Interface edits in an antibody Fv directed at a PIN domain-containing protein

The surface covered by the binder combines several helices with an exposed loop, and it mixes hydrophobic side chains with charged ones. It belongs to a PIN domain-containing protein from unclassified Gammaproteobacteria, and the sequence used may be one domain of that protein. All structures and binding effects described here are computed predictions, and none was measured experimentally.

Target sequence: MVVLDTISLLLLDSGSKLLGLKARQLIKRAYQRDELSVSAASFLQVSLWEKEERIRYAGDLKQWRLEMLGAGILEHPADGTIFMNSLRSGPISEKLFKDIILATAMKVGATLVTVDDFVLRRKKIKSVNAKT

Starting Fv: VH: QVQLRESGPGLVKPSQTLSLTCTVSGDSDTGLPSFWNWIRQRPGRGLEWIGYILLGRYPSYNPSLRSRIAISLETAKNQLSLRLSSVSAADTAIYYCARSRRDFDLGPLPSLRVFWGQGTLVTVSS VL: DIQMTQSPSSLSASVGDRVTITCRASHNIRYGLNWYQQKPGKAPKLLIYAASNLYSGVPSRFSGSGSRTDFTLTISSLQPEDFAAYYCQQGYSTPWTFGQGTRLEIK

Binder residues carry the prefix H: for the heavy chain or L: for the light chain, and residues without a prefix belong to the target. Numbering is sequential along each chain and follows no antibody scheme. Each mutant is made from the running best, initially the starting Fv, and compared with it.

The first mutant combines H:Y52T, L:R30V and L:G32W. H:Y52 in CDR-H2 hydrogen-bonds to E67, while in CDR-L1, L:R30 forms a salt bridge with E50 and L:G32 grazes A58. The result is a large predicted loss, and the Fv cannot be placed reliably on the target. Lost polar contacts or crowding by tryptophan could be responsible, but the effects are not separated.

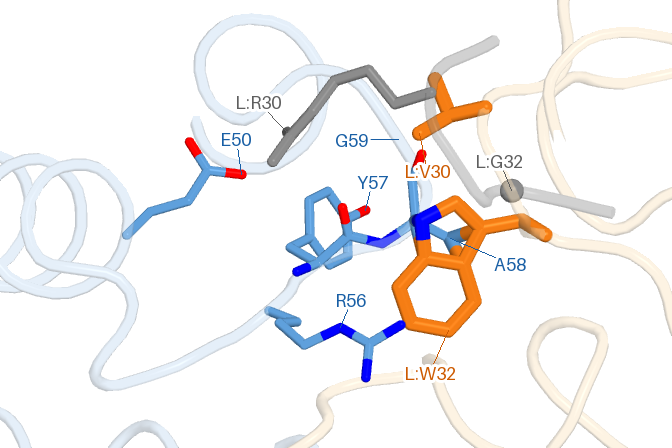
L:G32W and L:R30V near E50, R56, Y57, A58 and G59, with old side chains in gray, new ones in orange and target residues in blue. Each close-up shows one of several predicted models, with close polar atoms joined by dashes; the text counts only contacts that most of the models share.

The second mutant carries H:Y58S, L:R30Y and L:Y31T. H:Y58 in CDR-H2 lies against E67, G70 and A71, and L:R30 pairs with E50. L:Y31 covers R56, Y57 and A58 and hydrogen-bonds to the Y57 backbone. This mutant underperforms in silico by a wide margin, with no dependable binding geometry. Shrinking both tyrosines while removing a charge pair plausibly weakens the hold of both chains.

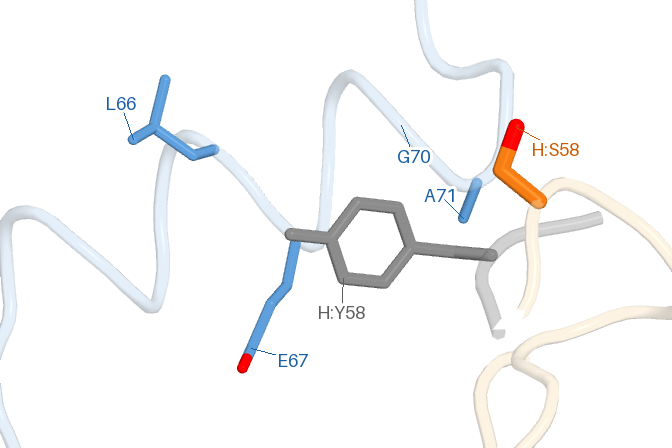
H:Y58S beside L66, E67, G70 and A71.

H:L106M alters a CDR-H3 leucine that rests on L10 and I55. The edit is predicted to be tolerated, with essentially no change, and is not carried forward. Methionine reaches the same residues, which suggests that either aliphatic side chain can cover this hydrophobic patch.

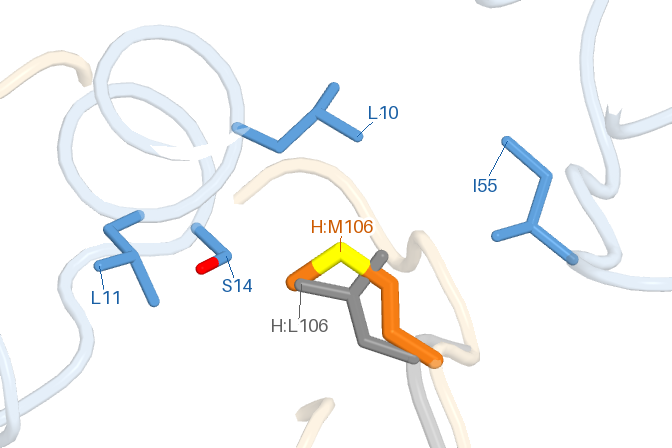
H:L106M with L10, L11, S14 and I55.

H:D29Y, H:P33Y and H:F104W are made together. In CDR-H1, H:D29 is at the edge of contact with R24 and H:P33 sits against L12 and D13. H:F104 in CDR-H3 lies among L10, I55, Y57, L61 and W64. The combination is computed to be strongly unfavorable. No reliable complex emerges, so contacts cannot identify the cause. One possibility is that new tyrosines and the loss of proline distort CDR-H1.

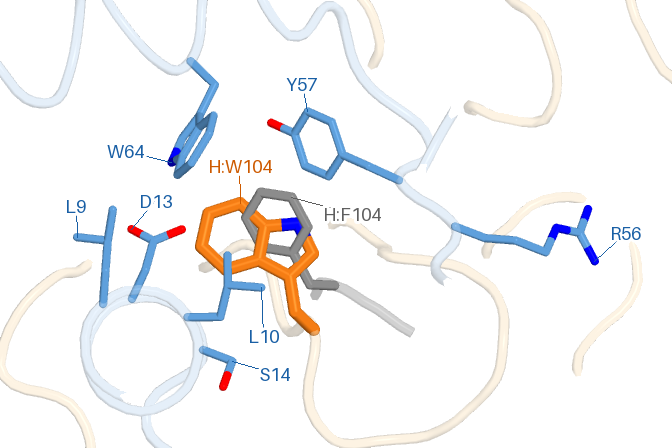
H:F104W, with the mutant laid onto the earlier design's pose, among L9, L10, D13, S14, R56, Y57 and W64.

L:G91A adds a methyl group to a CDR-L3 glycine in marginal contact with A58 and G59. The mutant is superior by the score and becomes the running best. Alanine makes the same marginal contacts, so these do not explain the gain, although a less flexible loop backbone might.

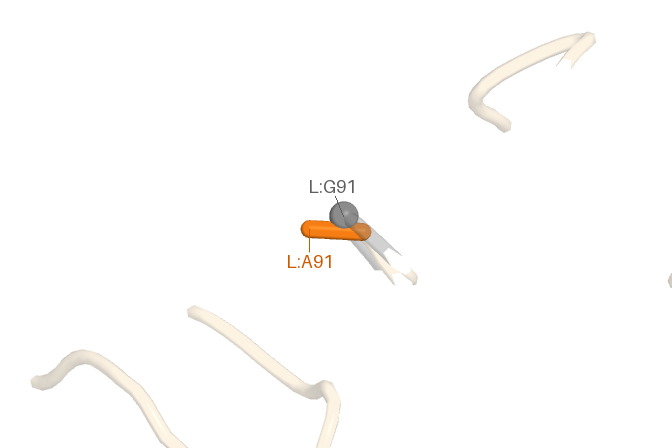
L:G91A, with no target residue close enough to be drawn.

The next mutant joins H:L32I, H:L55D and L:G32Q. H:L32 in CDR-H1 now brushes L12 and R24, H:L55 in CDR-H2 rests on Y31 and A71, and L:G32 skims A58. These edits are predicted to be severely damaging, and the placement of the Fv becomes uncertain. A carboxylate may be poorly suited to the surface of Y31 and A71, and glutamine may not fit beside A58.

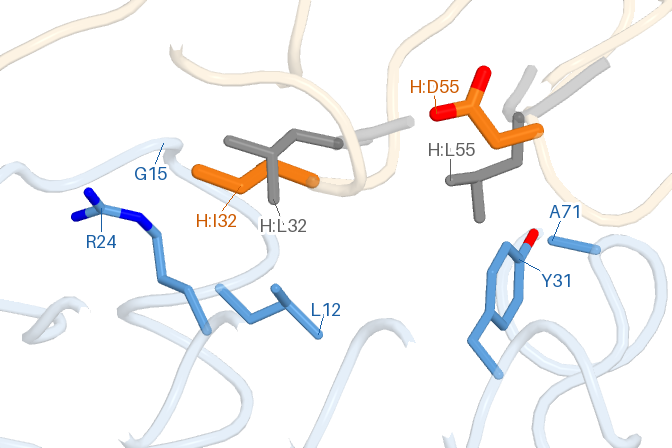
H:L32I and H:L55D near L12, G15, R24, Y31 and A71.

H:L109F changes a CDR-H3 residue that has no persistent target contact in the running best. The computed effect is neutral, and leucine is retained. Phenylalanine also finds no lasting partner, so its ring probably adds nothing to the interface.

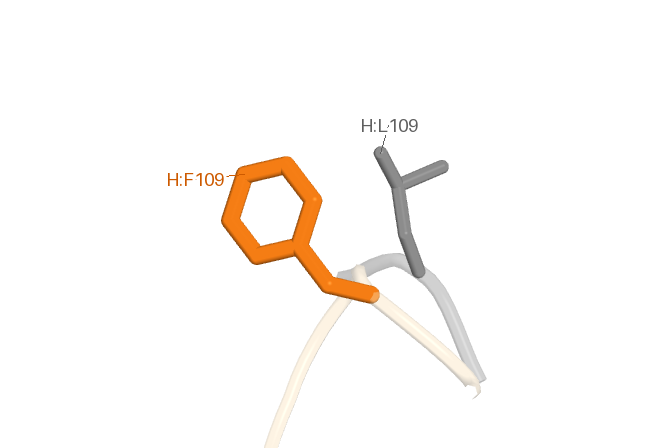
H:L109F, with no target residue within drawing range.

Another mutant combines H:L54F, H:R57A and L:G32N. In CDR-H2, H:L54 contacts E67 and A71. H:R57 lies along Y31 and A71, hydrogen-bonds to Y31, including its backbone, and forms a salt bridge with D34. L:G32 only just reaches A58. A large predicted loss follows, without a trustworthy model of the complex. Removal of the arginine's network is a plausible cause, as is the added side chain at L:32.

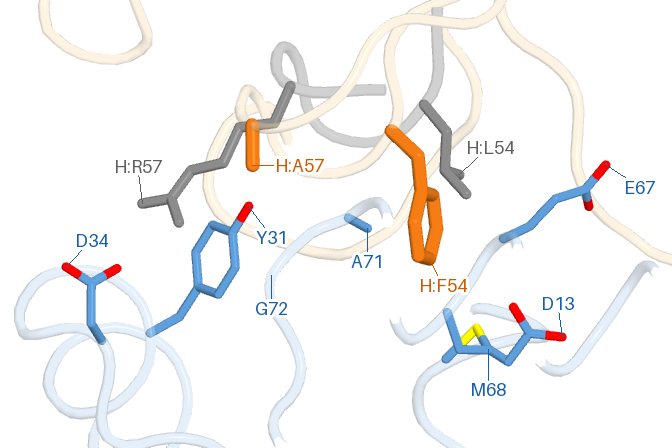
H:R57A and H:L54F with D13, Y31, D34, E67, M68, A71 and G72.

H:Y52S replaces only the tyrosine that hydrogen-bonds to E67. The mutant is inferior by the score and is set aside. Serine keeps no stable contact with the target, probably because its hydroxyl sits too close to the backbone to reach the glutamate.

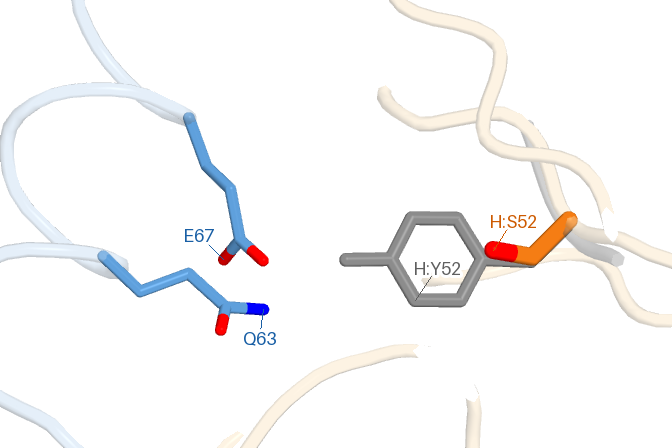
H:Y52S with Q63 and E67.

H:R57L, H:R102F and L:R30K each replace an arginine. H:R57 engages Y31, D34 and A71, and L:R30 pairs with E50. H:R102 in CDR-H3 lies against D13, Y57 and W64, forms salt bridges with D13 and E67, and hydrogen-bonds to Y57. The mutant greatly underperforms in silico, and its binding mode is unresolved. Leucine and phenylalanine cannot hydrogen-bond through their side chains, so the acidic target residues may be left without partners.

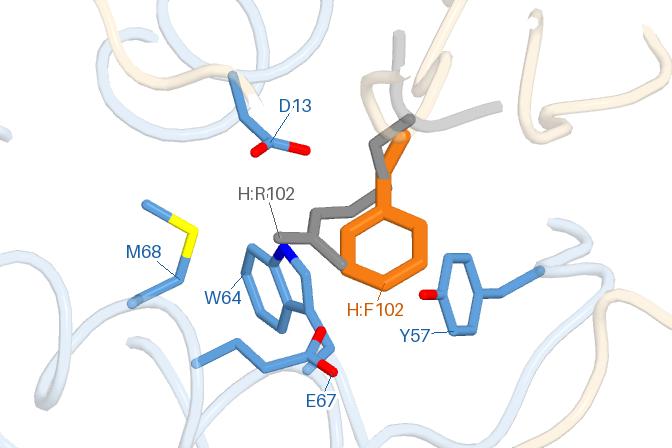
H:R102F among D13, Y57, W64, E67 and M68.

H:Y52T on its own puts threonine in place of the tyrosine bonded to E67. It is computed to be unfavorable, and the running best stands. Threonine has no sustained target contact, and a new backbone hydrogen bond between L:G32 and A58 does not offset the loss. Together with the serine result, this implies that a hydroxyl at H:52 needs the reach of tyrosine.

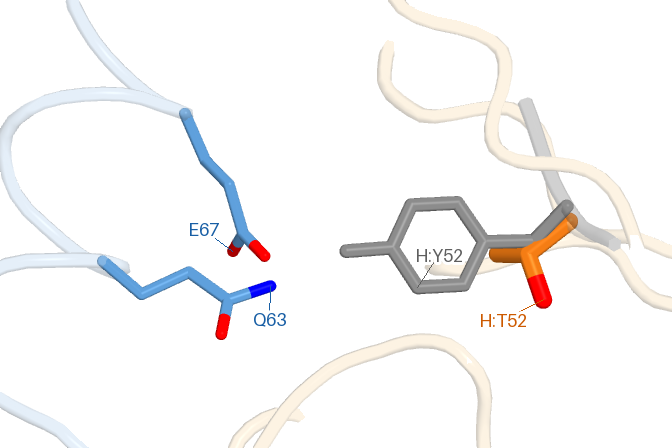
H:Y52T with Q63 and E67.

H:L54F, H:D103V and H:F104W are introduced together. H:L54 touches E67 and A71, H:D103 in CDR-H3 sits loosely beside R56, Y57 and A58, and H:F104 occupies the pocket formed by L10, I55, Y57, L61 and W64. The combination is predicted to be advantageous and becomes the running best.

H:F54 now also reaches M68, and H:V103 settles against A58 with a backbone-to-backbone hydrogen bond. H:W104 keeps the pocket contacts, extends to S14 and V46, and hydrogen-bonds to D13. Its larger ring system and indole NH appear to suit a hydrophobic pocket bordered by an acid, although no single edit can be credited. H:L54F and H:F104W each appeared in an earlier mutant with a large predicted loss, which suggests that those losses depended on the accompanying edits or the background.

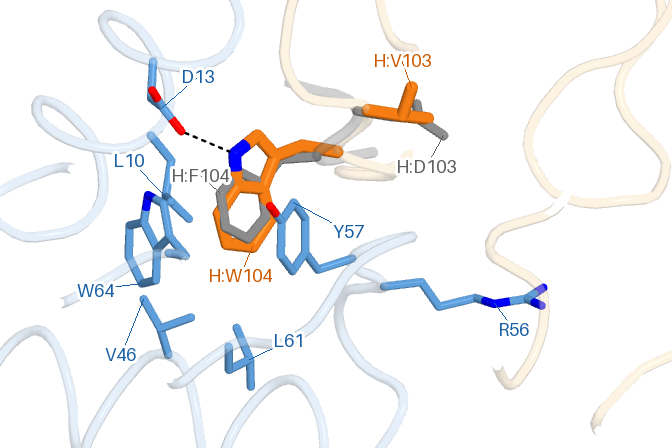
H:F104W and H:D103V with L10, D13, V46, R56, Y57, L61 and W64.

The following mutant carries H:L55S, H:R102H and H:D105V. H:L55 rests on Y31 and A71, and H:R102 bridges D13 and E67 beside Y57 and W64. H:D105 in CDR-H3 lies against R56, and their backbones are hydrogen-bonded. This mutant outperforms the running best in silico and replaces it.

H:H102 hydrogen-bonds to D13 and E67 in place of the salt bridges, and stays against D13, Y57 and W64. H:V105 preserves the contacts with R56, whereas H:S55 scarcely reaches Y31 and A71. Elsewhere, H:F35 gains contact with E67 and H:Y58 loses contact with A71. A compact polar ring may suit the acidic and aromatic surroundings of H:102, but its contribution is not isolated.

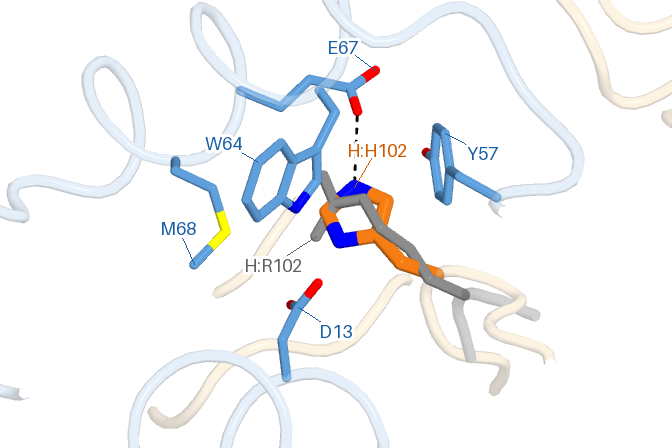
H:R102H among D13, Y57, W64, E67 and M68.

H:L32M, H:H102Y and L:S93L are then combined. At this stage H:L32 contacts Y31, H:H102 links D13 and E67, and L:S93 in CDR-L3 grazes Q63. The mutant is far inferior by the score and is not retained. H:Y102 keeps contact with Y57 and a hydrogen bond to E67 but loses D13 and W64, and H:W104 no longer lies against S14. H:M32 shifts to L12 and R24, L:L93 meets D60 and Q63, and L:Y92 gains a hydrogen bond to D60. Tyrosine may be too long to fit between the acids, at a cost that the new peripheral contacts do not repay.

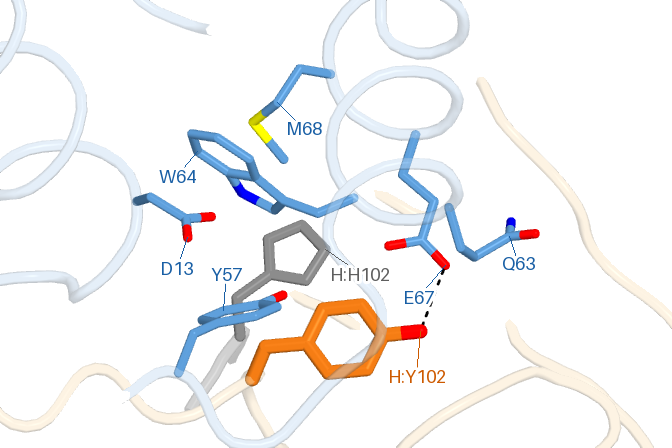
H:H102Y with D13, Y57, Q63, W64, E67 and M68.

A further mutant contains H:H102K, H:R113E and L:A50F. H:H102 bonds to D13 and E67, H:R113 in CDR-H3 lightly touches G15 and K17, and L:A50 in CDR-L2 brushes A58. The predicted loss is large, and the running best is unchanged. H:K102 contacts D13, Y57 and W64 and forms a salt bridge with E67, but has no polar bond to D13. H:E113 holds no lasting contact. L:F50 covers R56, Y57 and A58, while L:Y31 loses R56 and L:G32 loses the backbone bond to A58 that it makes in the running best. Both the missing bond to D13 and displacement of CDR-L1 by the new ring could contribute.

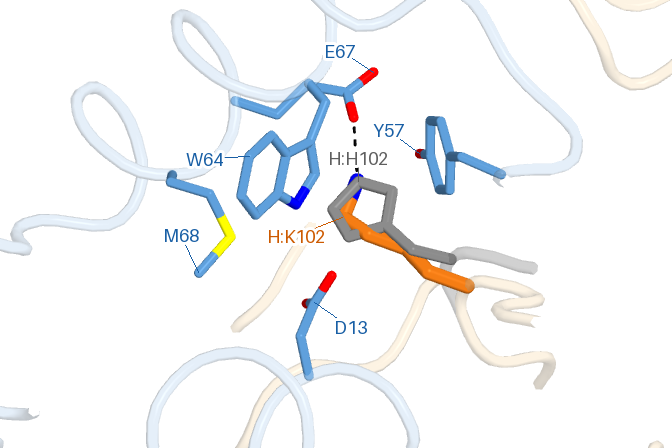
H:H102K among D13, Y57, W64, E67 and M68.

The best design overall carries L:G91A, H:L54F, H:L55S, H:R102H, H:D103V, H:F104W and H:D105V. It is far superior to the starting Fv by the score, and its interface is predicted with confidence.

Final Fv: VH: QVQLRESGPGLVKPSQTLSLTCTVSGDSDTGLPSFWNWIRQRPGRGLEWIGYIFSGRYPSYNPSLRSRIAISLETAKNQLSLRLSSVSAADTAIYYCARSRHVWVLGPLPSLRVFWGQGTLVTVSS VL: DIQMTQSPSSLSASVGDRVTITCRASHNIRYGLNWYQQKPGKAPKLLIYAASNLYSGVPSRFSGSGSRTDFTLTISSLQPEDFAAYYCQQAYSTPWTFGQGTRLEIK

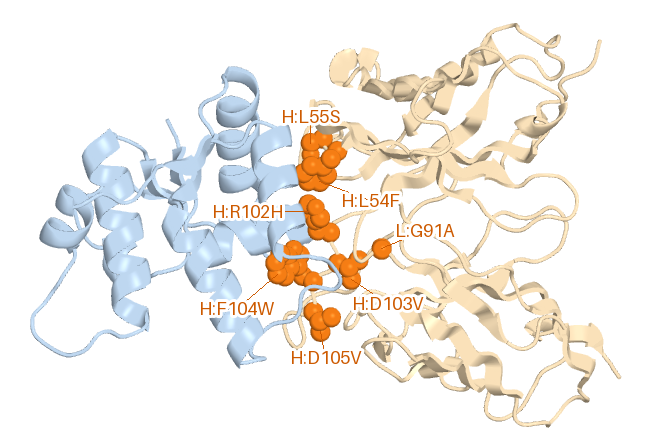
The whole final complex, with the target in pale blue, the binder in pale orange and side chains that differ from the start as orange spheres.

Against this target, the predictions favor an interface centered on CDR-H3. They place a large aromatic side chain at H:104, with tryptophan both filling the hydrophobic pocket and bonding to D13. At H:102 they favor a side chain that makes polar bonds to both D13 and E67, as histidine and arginine do. Valines at H:103 and H:105 are compatible with backbone pairing to A58 and R56, and either leucine or methionine at H:106 covers L10 and I55. The preferences from H:102 to H:105 rest on combined edits.

Around this core, the favored design uses tyrosine at H:52 to reach E67, a hydrophobic ring at H:54 against M68 and A71, arginine at H:57 for Y31 and D34, and tyrosine at H:58 along the helix bearing E67. The light chain pairs L:R30 with E50, follows the exposed loop through L:Y31, L:G32 and L:Y92, and bonds to Q63 through L:T94. Alanine is favored over glycine at L:91. The predictions argue most directly against short hydroxyl side chains at H:52. With less certainty, because these edits occur only in combinations, they also argue against phenylalanine, tyrosine or lysine at H:102, replacement of H:R57 or L:R30, and added bulk at L:32 or L:50 beside A58.